Recognition of a DUF5615 domain-containing protein by a minibinder

The target is a bacterial DUF5615 domain-containing protein with the sequence: MKVYLDDDMDSNVLIGLLEKAGHKVVSPRAAGTRGQTDENHLRYAAEQGFVLLTANAVDFIELHQQWMSRRETHHGILIVYRENNPVQDMTLQEIAQAITRVERSGLGLENSYQNLNFWRGGGQA

The starting design is a 64-residue minibinder: MSAALLELLRRANEAMERDRDKEIHREYAALSRKHGGLEEKSDEELAAAERELEEFIERVRRRQ

The two are predicted to dock like this:
């Protein structure tokens, strides 16, 4: 999957995990988009053919709705709900695994978003 | 993931697009934490997740 990271997901550890899983990743640092607005991040992802990964659920769901009403399109938004609780929040490894699960499912992401927490992988037996 | 469960998730997302209430988003996050990893769940756990998702969708829609 081609994944563009929002500023809040721009982590060298996450980038490495995603690349190891076979994804192509672009960060705001690499794209020159660091510190730009949420809409500019989504626009970059849409123009470059990337799915956007973010932890800013409320803002990006609203932005998604605004884009649909204006007939603007994107390649998908993956949302991580975080509660500032490291026991409950997905780790970076779990985020990378969840993204791979979404890809493997064959679910189309065009002009849609997914709550990535539902795709959280596993408990190992 | 089953087609029925994917349809429920699609319906939940559709409801969330119309609701910007932080408490509703917090409920959705909590639901996804409780029922995360649906591909690894037993039939009983999946049935519980489907019930709770259905109830959540209906509650959000009643607010609209």
């Amino acid at each position: 999957m081609k994944v563009y990271l929002d500023d809040d997901m721009d982590s060298n550890v996450l980038i490495g995990l995603l690349e190891k899983a076979g994804h192509k990743v672009v960060s705001p640092r690499a794209a020159g988009t660091r510190g730009q607005t949420d809409e500019n991040h989504l626009r970059y992802a849409a123009e470059q053919g990337f799915v956007l990964l973010t932890a800013n659920a409320v803002d990006f769901i609203e932005l998604h709705q605004q884009w649909m009403s204006r007939r603007e399109t994107h390649h998908g938004i993956l949302i991580v709900y975080r509660e500032n609780n490291p026991v409950q929040d997905m780790t970076l490894q779990e985020i990378a695994q969840a993204i791979t699960r979404v890809e493997r499912s064959g679910l189309g992401l065009e002009n849609s978003y997914q709550n990535l927490n539902f795709w959280r992988g596993g408990g190992q037996a | 993931m089953s087609a029925a469960l994917l349809e429920l998730l699609r319906r939940a997302n559709e409801a969330m697009e119309r609701d910007r209430d932080k408490e509703i988003h917090r409920e959705y996050a909590a639901l996804s934490r409780k029922h995360g990893g649906l591909e690894e769940k037993s039939d009983e756990e999946l049935a519980a997740a489907e019930r709770e998702l259905e109830e959540f969708i209906e509650r959000v829609r009643r607010r609209q």

All structures here are computed, and the effect of each edit is inferred from a predicted interface rather than measured.

Relative to the starting design, Gly36Ser is predicted to make a better binder. This binder loop position only grazes target Asn117, Phe118 and Arg120, whether as glycine or serine. Nearby, binder Glu39 gains a salt bridge to target Arg101, while binder Arg33 loses its packing against target Glu83. Serine is less flexible than glycine, so it may help by settling the loop. The edit is carried forward.

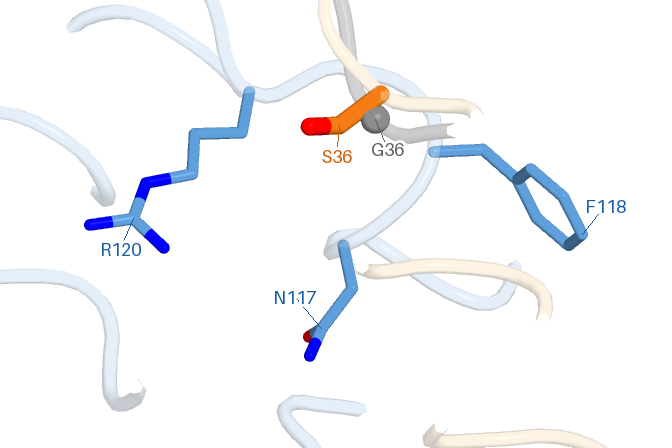
Gly36Ser beside target Asn117, Phe118 and Arg120, with the old side chain gray, the new one orange and target residues blue. Dashes in these pictures mark polar contacts in a single prediction; the text counts only contacts that most of the models share.

Binding with Met1Ile and Leu53Glu is predicted to worsen sharply from the best design so far. The binder's N-terminal Met1 rests on target Trp119, and Leu53, in its third helix, on target Phe118. The mutant cannot be placed reliably on the target. A carboxylate is a poor substitute for leucine against an aromatic ring, though either edit could be responsible.

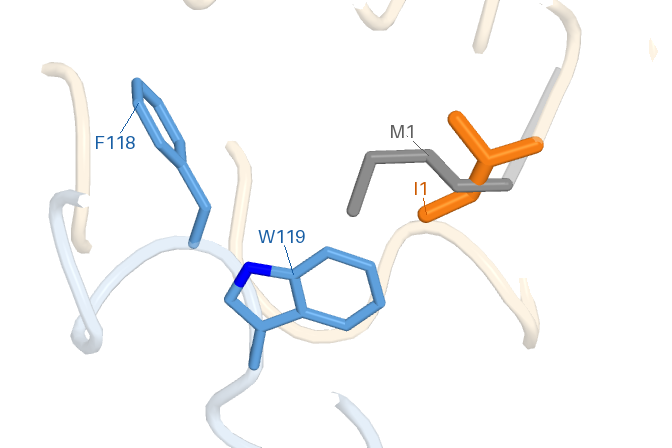
Met1Ile near target Phe118 and Trp119.

With Asn13Met, Glu17Phe and Gly37Asp, the modelled grip is far looser than that of the best design so far. In the binder's first helix, Asn13 hydrogen-bonds to the backbone of target Tyr113, and Glu17 to target His64; in the loop, Gly37 pairs backbones with target Arg120. These bonds disappear and the binder shifts, bringing Met13 against target Ile61, Ile79, Tyr113 and Asn115, Phe17 against Val58 and Ile61, and Asp37 against Gly121. The added hydrophobic contact apparently does not compensate.

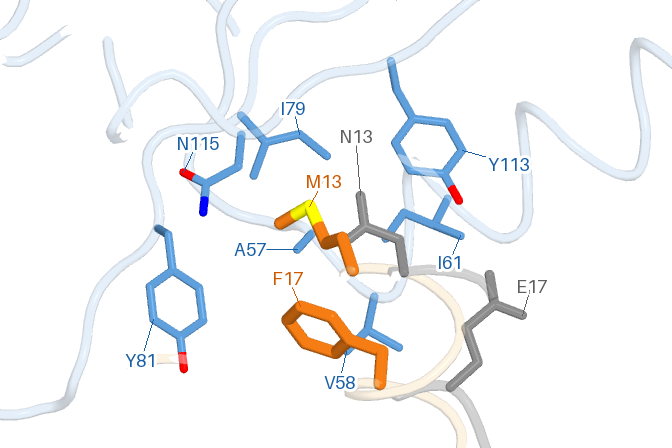
Asn13Met and Glu17Phe near target Val58, Ile61 and Tyr113, with the old binder laid onto the new pose.

Versus the best design so far, the mutant carrying His25Gln, Tyr28Phe and Ser32Thr is predicted to be much the weaker binder. All three lie in the binder's second helix. Gln25 gives up histidine's contacts with target Val58 and Tyr81, Phe28 keeps target Phe118 but loses Tyr81 and Asn115, and Thr32 lacks serine's hydrogen bond to target Asn115. Binder Asn13 also leaves target Tyr113. Conservative edits can together undo a polar network.

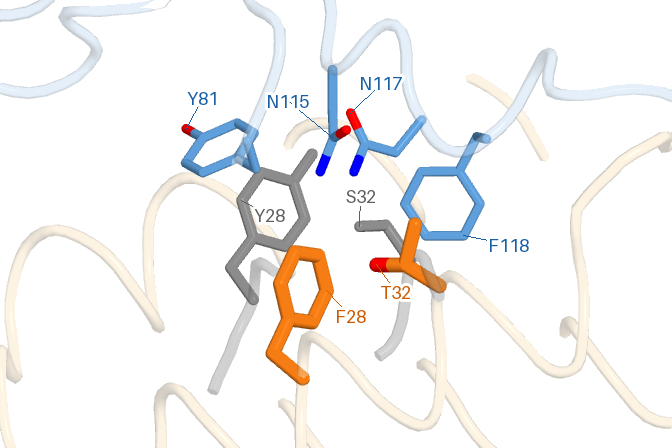
Ser32Thr and Tyr28Phe beside target Tyr81, Asn115 and Phe118.

Asn13Gln with His25Phe, set against the best design so far, comes out about equivalent in the prediction. The binder's longer Gln13 trades the backbone bonds to target Tyr113 for hydrogen bonds to target Tyr81 and the Asn115 backbone. Binder Phe25 cannot hydrogen-bond to Tyr81 but still leans against it, and reaches target Glu83. Gains and losses seem to balance, and neither edit is kept.

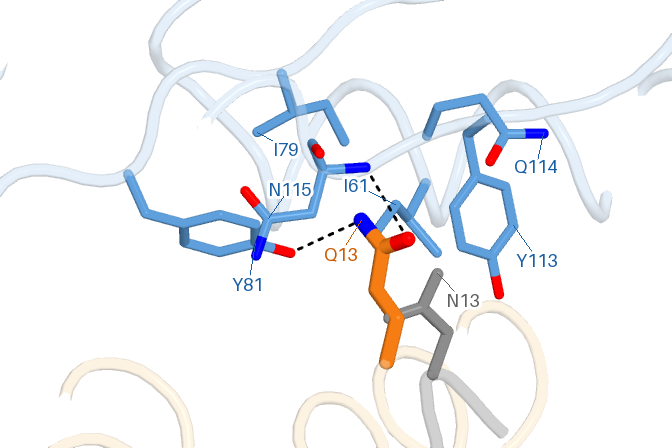
Asn13Gln near target Tyr81, Tyr113 and Asn115, with the old binder laid onto the new pose.

Relative to the best design so far, Met16Val and Ser32Gly make a poorer predicted binder. Position 16, in the binder's first helix, stays at the fringe of the interface. Gly32 loses the hydrogen bond to target Asn115 and close contact with Asn117 and Phe118, although the backbones of binder Tyr28 and Ala29 pick up bonds to those asparagines. Glycine also tends to destabilize helices, which may contribute.

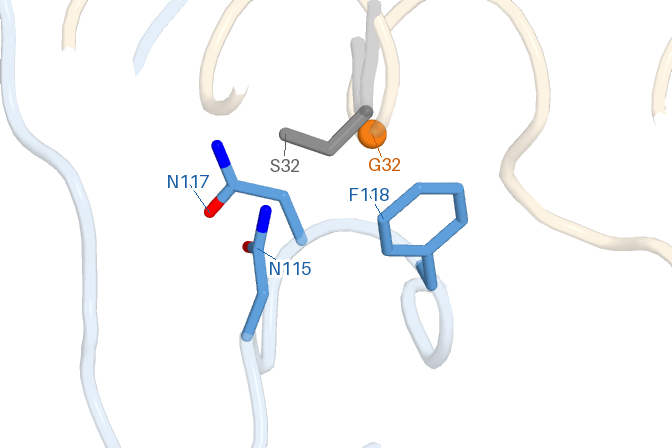
Ser32Gly beside target Asn115, Asn117 and Phe118.

Binding with Arg33Glu, Ser36Asn and Leu53Val is expected to worsen. In the binder's second helix, position 33 exchanges contact with target Gln88 for a hydrogen bond to Asn117 and a salt bridge to Arg120. Binder Asn36 settles against target Phe118 and Arg120, but the shorter Val53 scarcely reaches Phe118. Poorer coverage of that ring may outweigh the new polar bonds.

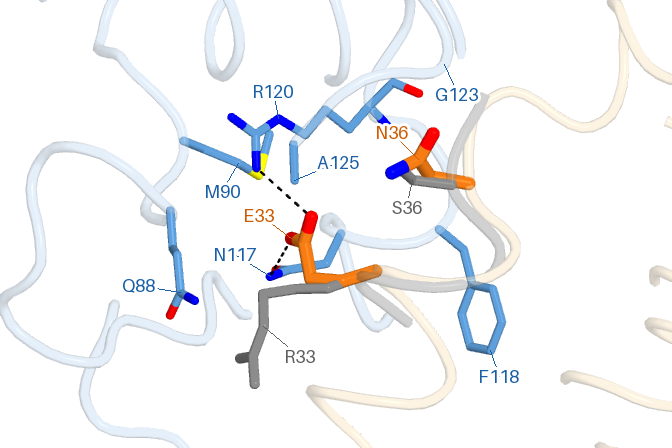
Arg33Glu and Ser36Asn near target Gln88, Asn117, Phe118 and Arg120.

With Met16Val alone, the computed grip is far looser than that of the best design so far. Methionine brushes target Ile61, Tyr81 and Tyr113, and valine only the tyrosines, too small a difference to explain the result. The clearer change is next door, where binder Glu17 loses its hydrogen bond and packing with target His64, suggesting an indirect effect.

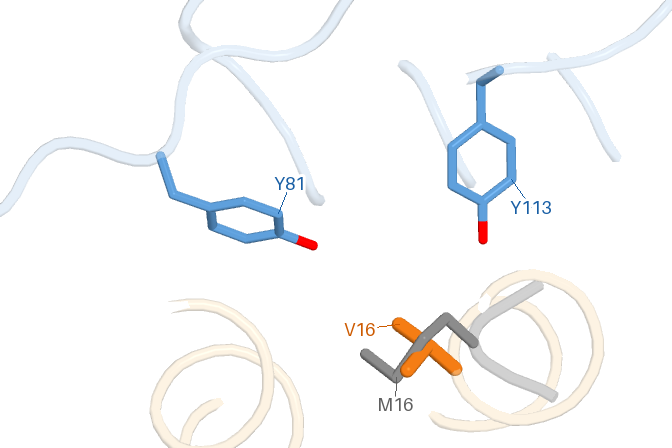
Met16Val near target Tyr81 and Tyr113.

Versus the best design so far, the mutant with Arg20Tyr, Arg33Thr and Ser36Asn is probably a much weaker binder, by the prediction. In the loop after the binder's first helix, Tyr20 lies against target Val58 and Ile61, abandoning arginine's salt bridge to Glu62. Binder Thr33 hydrogen-bonds to target Glu83, and Asn36 meets target Arg120. Binder His25 also loses its bond to target Tyr81, so the cost cannot be assigned to one position.

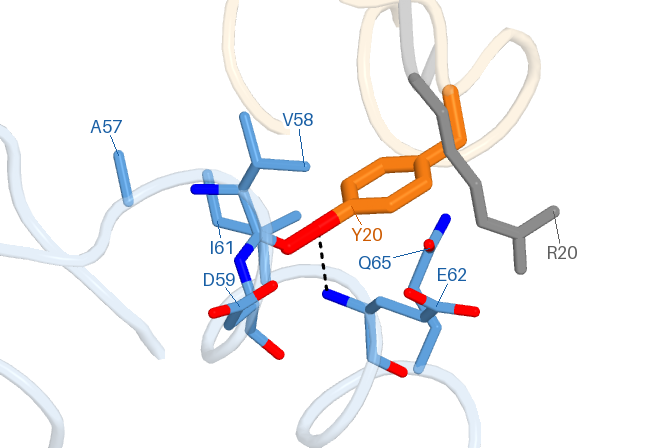
Arg20Tyr near target Val58, Ile61 and Glu62.

Tyr28Arg with Glu39Ile, compared with the best design so far, is modelled as far weaker. No dependable bound arrangement emerges. Binder Tyr28 had bridged target Tyr81, Asn115 and Phe118, and Glu39 had paired with target Arg101. The edits put a charge among aromatic rings and a hydrocarbon beside a charge, and either mismatch could matter.

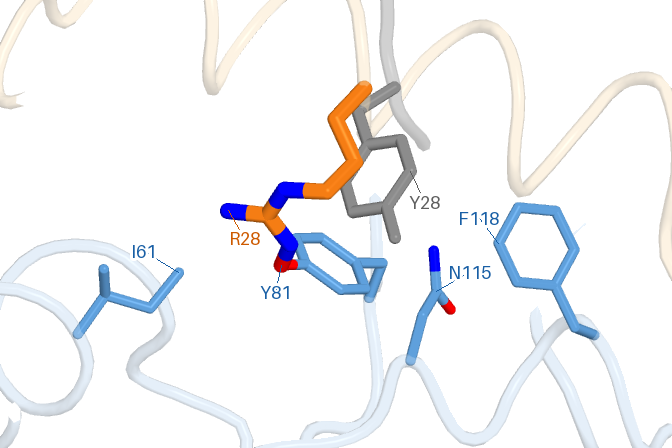
Tyr28Arg near target Tyr81, Asn115 and Phe118.

Relative to the best design so far, Met16Val, Arg20Lys and Glu39Asp give a poorer predicted binder. Binder Asp39 preserves the salt bridge to target Arg101, whereas Lys20 loses the one to target Glu62. Val16 remains peripheral, and its neighbor Glu17 again loses packing against target His64. Keeping a charge evidently does not guarantee keeping its partner.

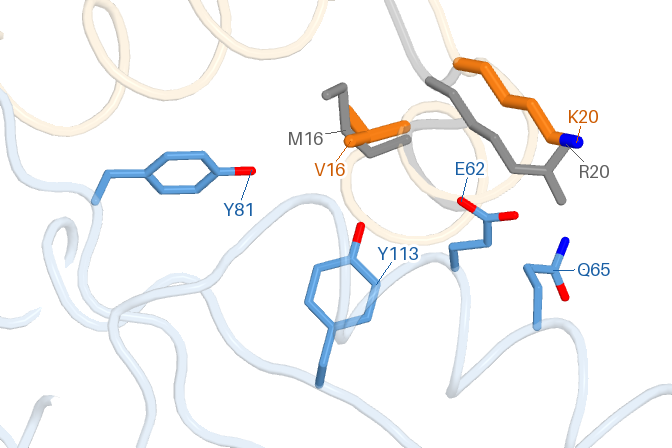
Arg20Lys and Met16Val near target Glu62, Tyr81 and Tyr113.

Binding with Met16Val and Glu17Ala is predicted to improve on the best design so far. Binder Ala17 touches only target Gln65, giving up His64 and Tyr113. Binder Lys22 now meets target Val58, His25 meets Ile61, and Ser32 bonds to Asn117, while Arg20 releases Glu62. Since Met16Val alone fares badly, Glu17Ala makes the difference in this background, perhaps because small, helix-favoring alanine lets the binder reseat. Both edits are carried forward.

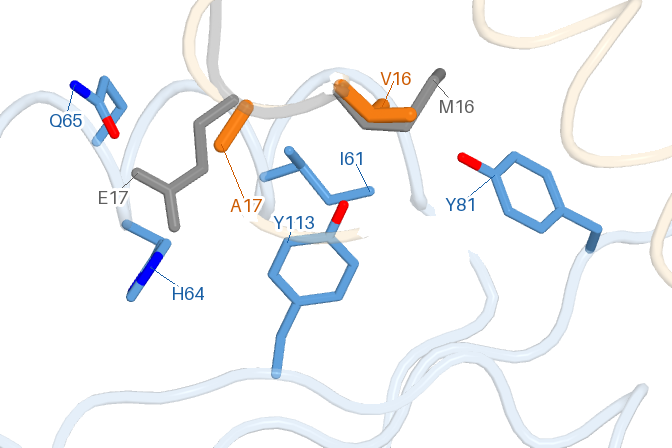
Glu17Ala and Met16Val near target His64, Gln65 and Tyr113.

With Met1Leu and Ser32Gly, the modelled grip is far looser than that of the new best design so far. Binder Leu1 maintains contact with target Trp119. Gly32, however, forfeits hydrogen bonds to target Asn115 and Asn117, and binder Gly37 loses its backbone bond to Asn117. Backbone bonds from binder Tyr28 and Ala29 appear again without rescuing the mutant. The missing serine is the likelier cause, though it is not isolated.

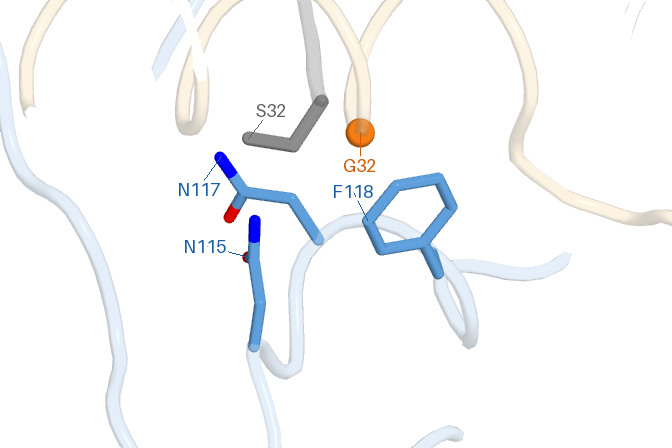
Ser32Gly near target Asn115, Asn117 and Phe118.

Versus the best design so far, the mutant with Leu6Arg, Arg18Gln and Glu39Asp is predicted to be the weaker binder. In the binder's first helix, position 6 moves from target Trp119 to Leu107, and position 18 loses a faint contact with target Gln65. Binder Asp39 holds target Arg101 but not Trp119. Further away, binder Lys22 leaves target Val58 and His25 loses its hydrogen bond to Tyr81, which may account for the decline.

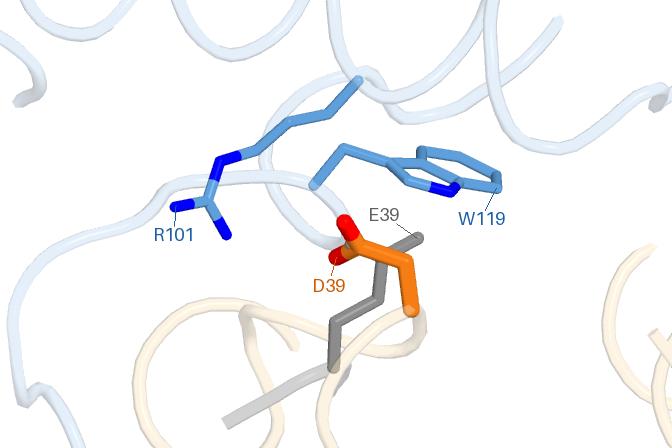
Glu39Asp beside target Arg101 and Trp119.

Ala17Tyr, Gly37Leu and Glu40Trp, set against the best design so far, give far weaker predicted binding. The model finds no convincing placement. Binder Ala17 had sat against target Gln65, Gly37 had paired backbones with target Asn117 and Phe118, and Glu40, in the same loop, had bound target Arg101 and the Gly122 backbone. Bulky replacements may crowd these sites, and tryptophan cannot supply the salt bridge.

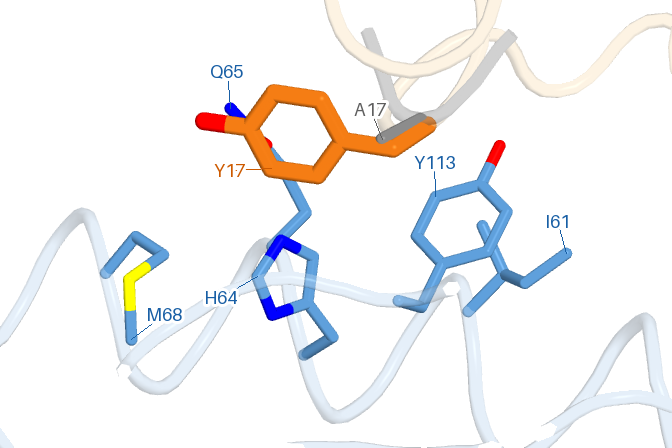
Ala17Tyr near target His64, Gln65 and Tyr113, with the mutant laid onto the earlier design's pose.

Relative to the best design so far, Leu6Arg, Arg20Lys and Glu39Asp make a better predicted binder. Binder Arg6 lies against target Leu107, Asp39 holds both Arg101 and Trp119, and position 20 has no lasting partner before or after. Binder Met1 gains target Leu107, Asn13 bonds to Gln114, and Gly37 shifts a backbone bond from Asn117 to Arg120. The earlier mutant with Arg6 and Asp39 differs only in having Gln18 and Arg20, so those peripheral positions matter, though their own contacts do not explain why. All three edits are carried forward.

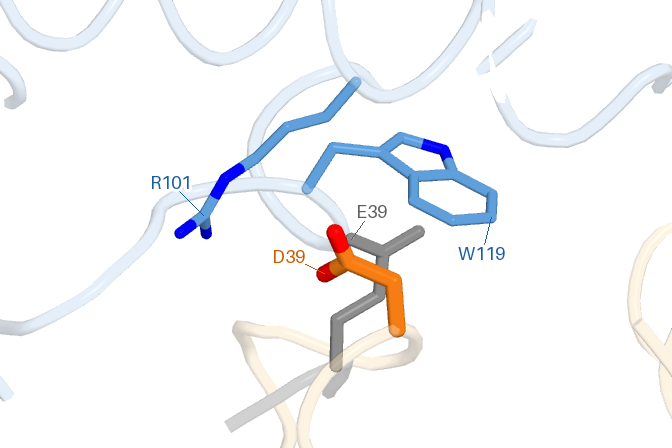
Glu39Asp near target Arg101 and Trp119.

Binding with His25Glu and Ser32Gly is expected to worsen from the best design so far. Binder Glu25 still touches target Val58 but loses Tyr81, as does binder Tyr28. Gly32 once more drops the hydrogen bond to target Asn115. Binder Lys20 gains a salt bridge to target Glu62, which apparently cannot offset the losses along the second helix.

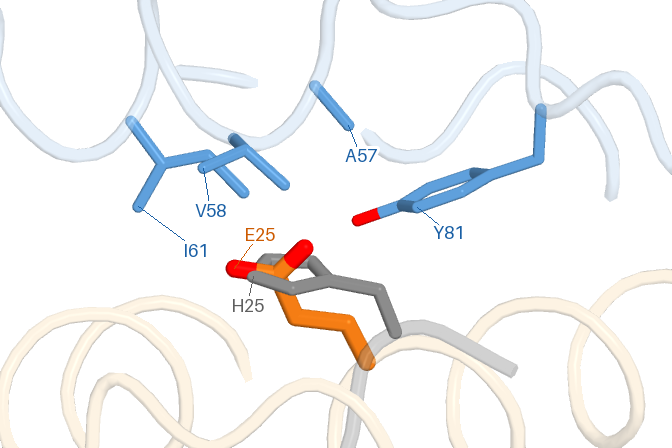
His25Glu near target Val58, Ile61 and Tyr81.

With Tyr28Thr and Leu38Phe, the computed grip is far looser than that of the best design so far, and the binder's position becomes uncertain. Threonine is probably too short to span target Tyr81, Asn115 and Phe118 as binder Tyr28 does. Binder Leu38, in the loop, had nestled against target Phe118 and Trp119 while pairing backbones with Phe118, and a rigid ring may fit there less well.

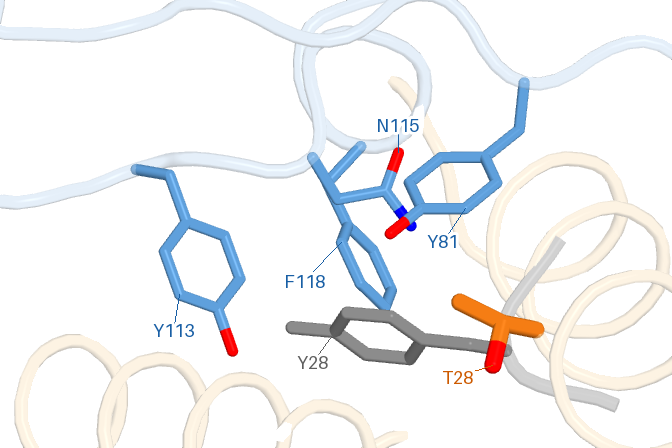
Tyr28Thr near target Tyr81, Asn115 and Phe118.

Versus the best design so far, the mutant with Val16Tyr, Tyr28Ile and Glu40Asp is predicted to be much the weaker binder. Binder Tyr16 gains contact with target Tyr113, but Ile28, though still touching Tyr81 and Phe118, misses Asn115. The shorter Asp40 loses target Arg101 altogether. Reach seems to matter at binder positions 28 and 40, although neither is tested alone.

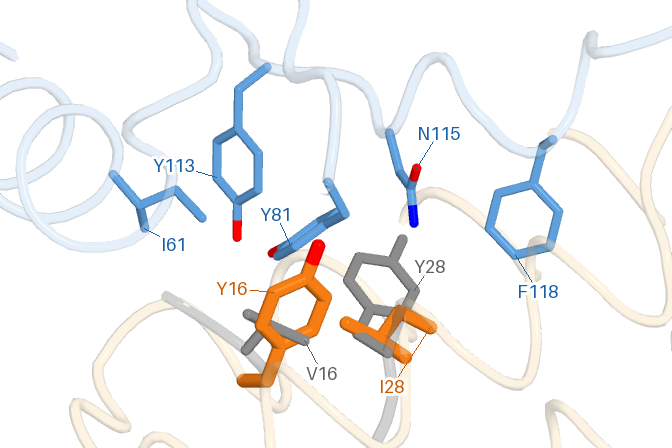
Tyr28Ile and Val16Tyr near target Tyr81, Tyr113, Asn115 and Phe118.

The best design overall carries Leu6Arg, Met16Val, Glu17Ala, Arg20Lys, Gly36Ser and Glu39Asp. It is predicted to bind far better than the starting design, with a confidently modelled interface. Its sequence is: MSAALRELLRRANEAVARDKDKEIHREYAALSRKHSGLDEKSDEELAAAERELEEFIERVRRRQ

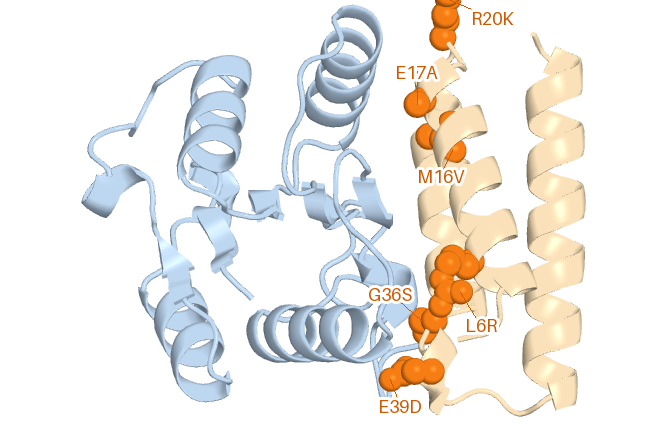
The final complex, with the target pale blue, the binder pale orange and side chains that differ from the start as orange spheres.

The predictions favor a binder that covers target Phe118 and Trp119 with hydrophobic side chains, here Met1, Leu9, Tyr28 and Leu38, while Gly37 and Leu38 pair backbones with the target. They favor tyrosine at binder position 28 to span target Tyr81, Asn115 and Phe118, serine at 32 to bond with Asn115, a ring at 25 against Tyr81, and an amide at 13 to bond with the target strand around Tyr113. Target Arg101 is best met by acidic residues, with aspartate sufficient at binder position 39 and the longer glutamate retained at 40. Serine is preferred to glycine at 36, and valine at 16 is favored only alongside alanine at 17.

Every mutant that replaces binder Tyr28, Ser32, Gly37, Leu38, Glu40 or Leu53, or puts an aromatic ring at 17, is predicted to bind less well. These edits always come with others, so they are cautions rather than proven causes. Overall, the predictions favor preserving the aromatic contacts and hydrogen bonds at the center and making adjustments around the rim.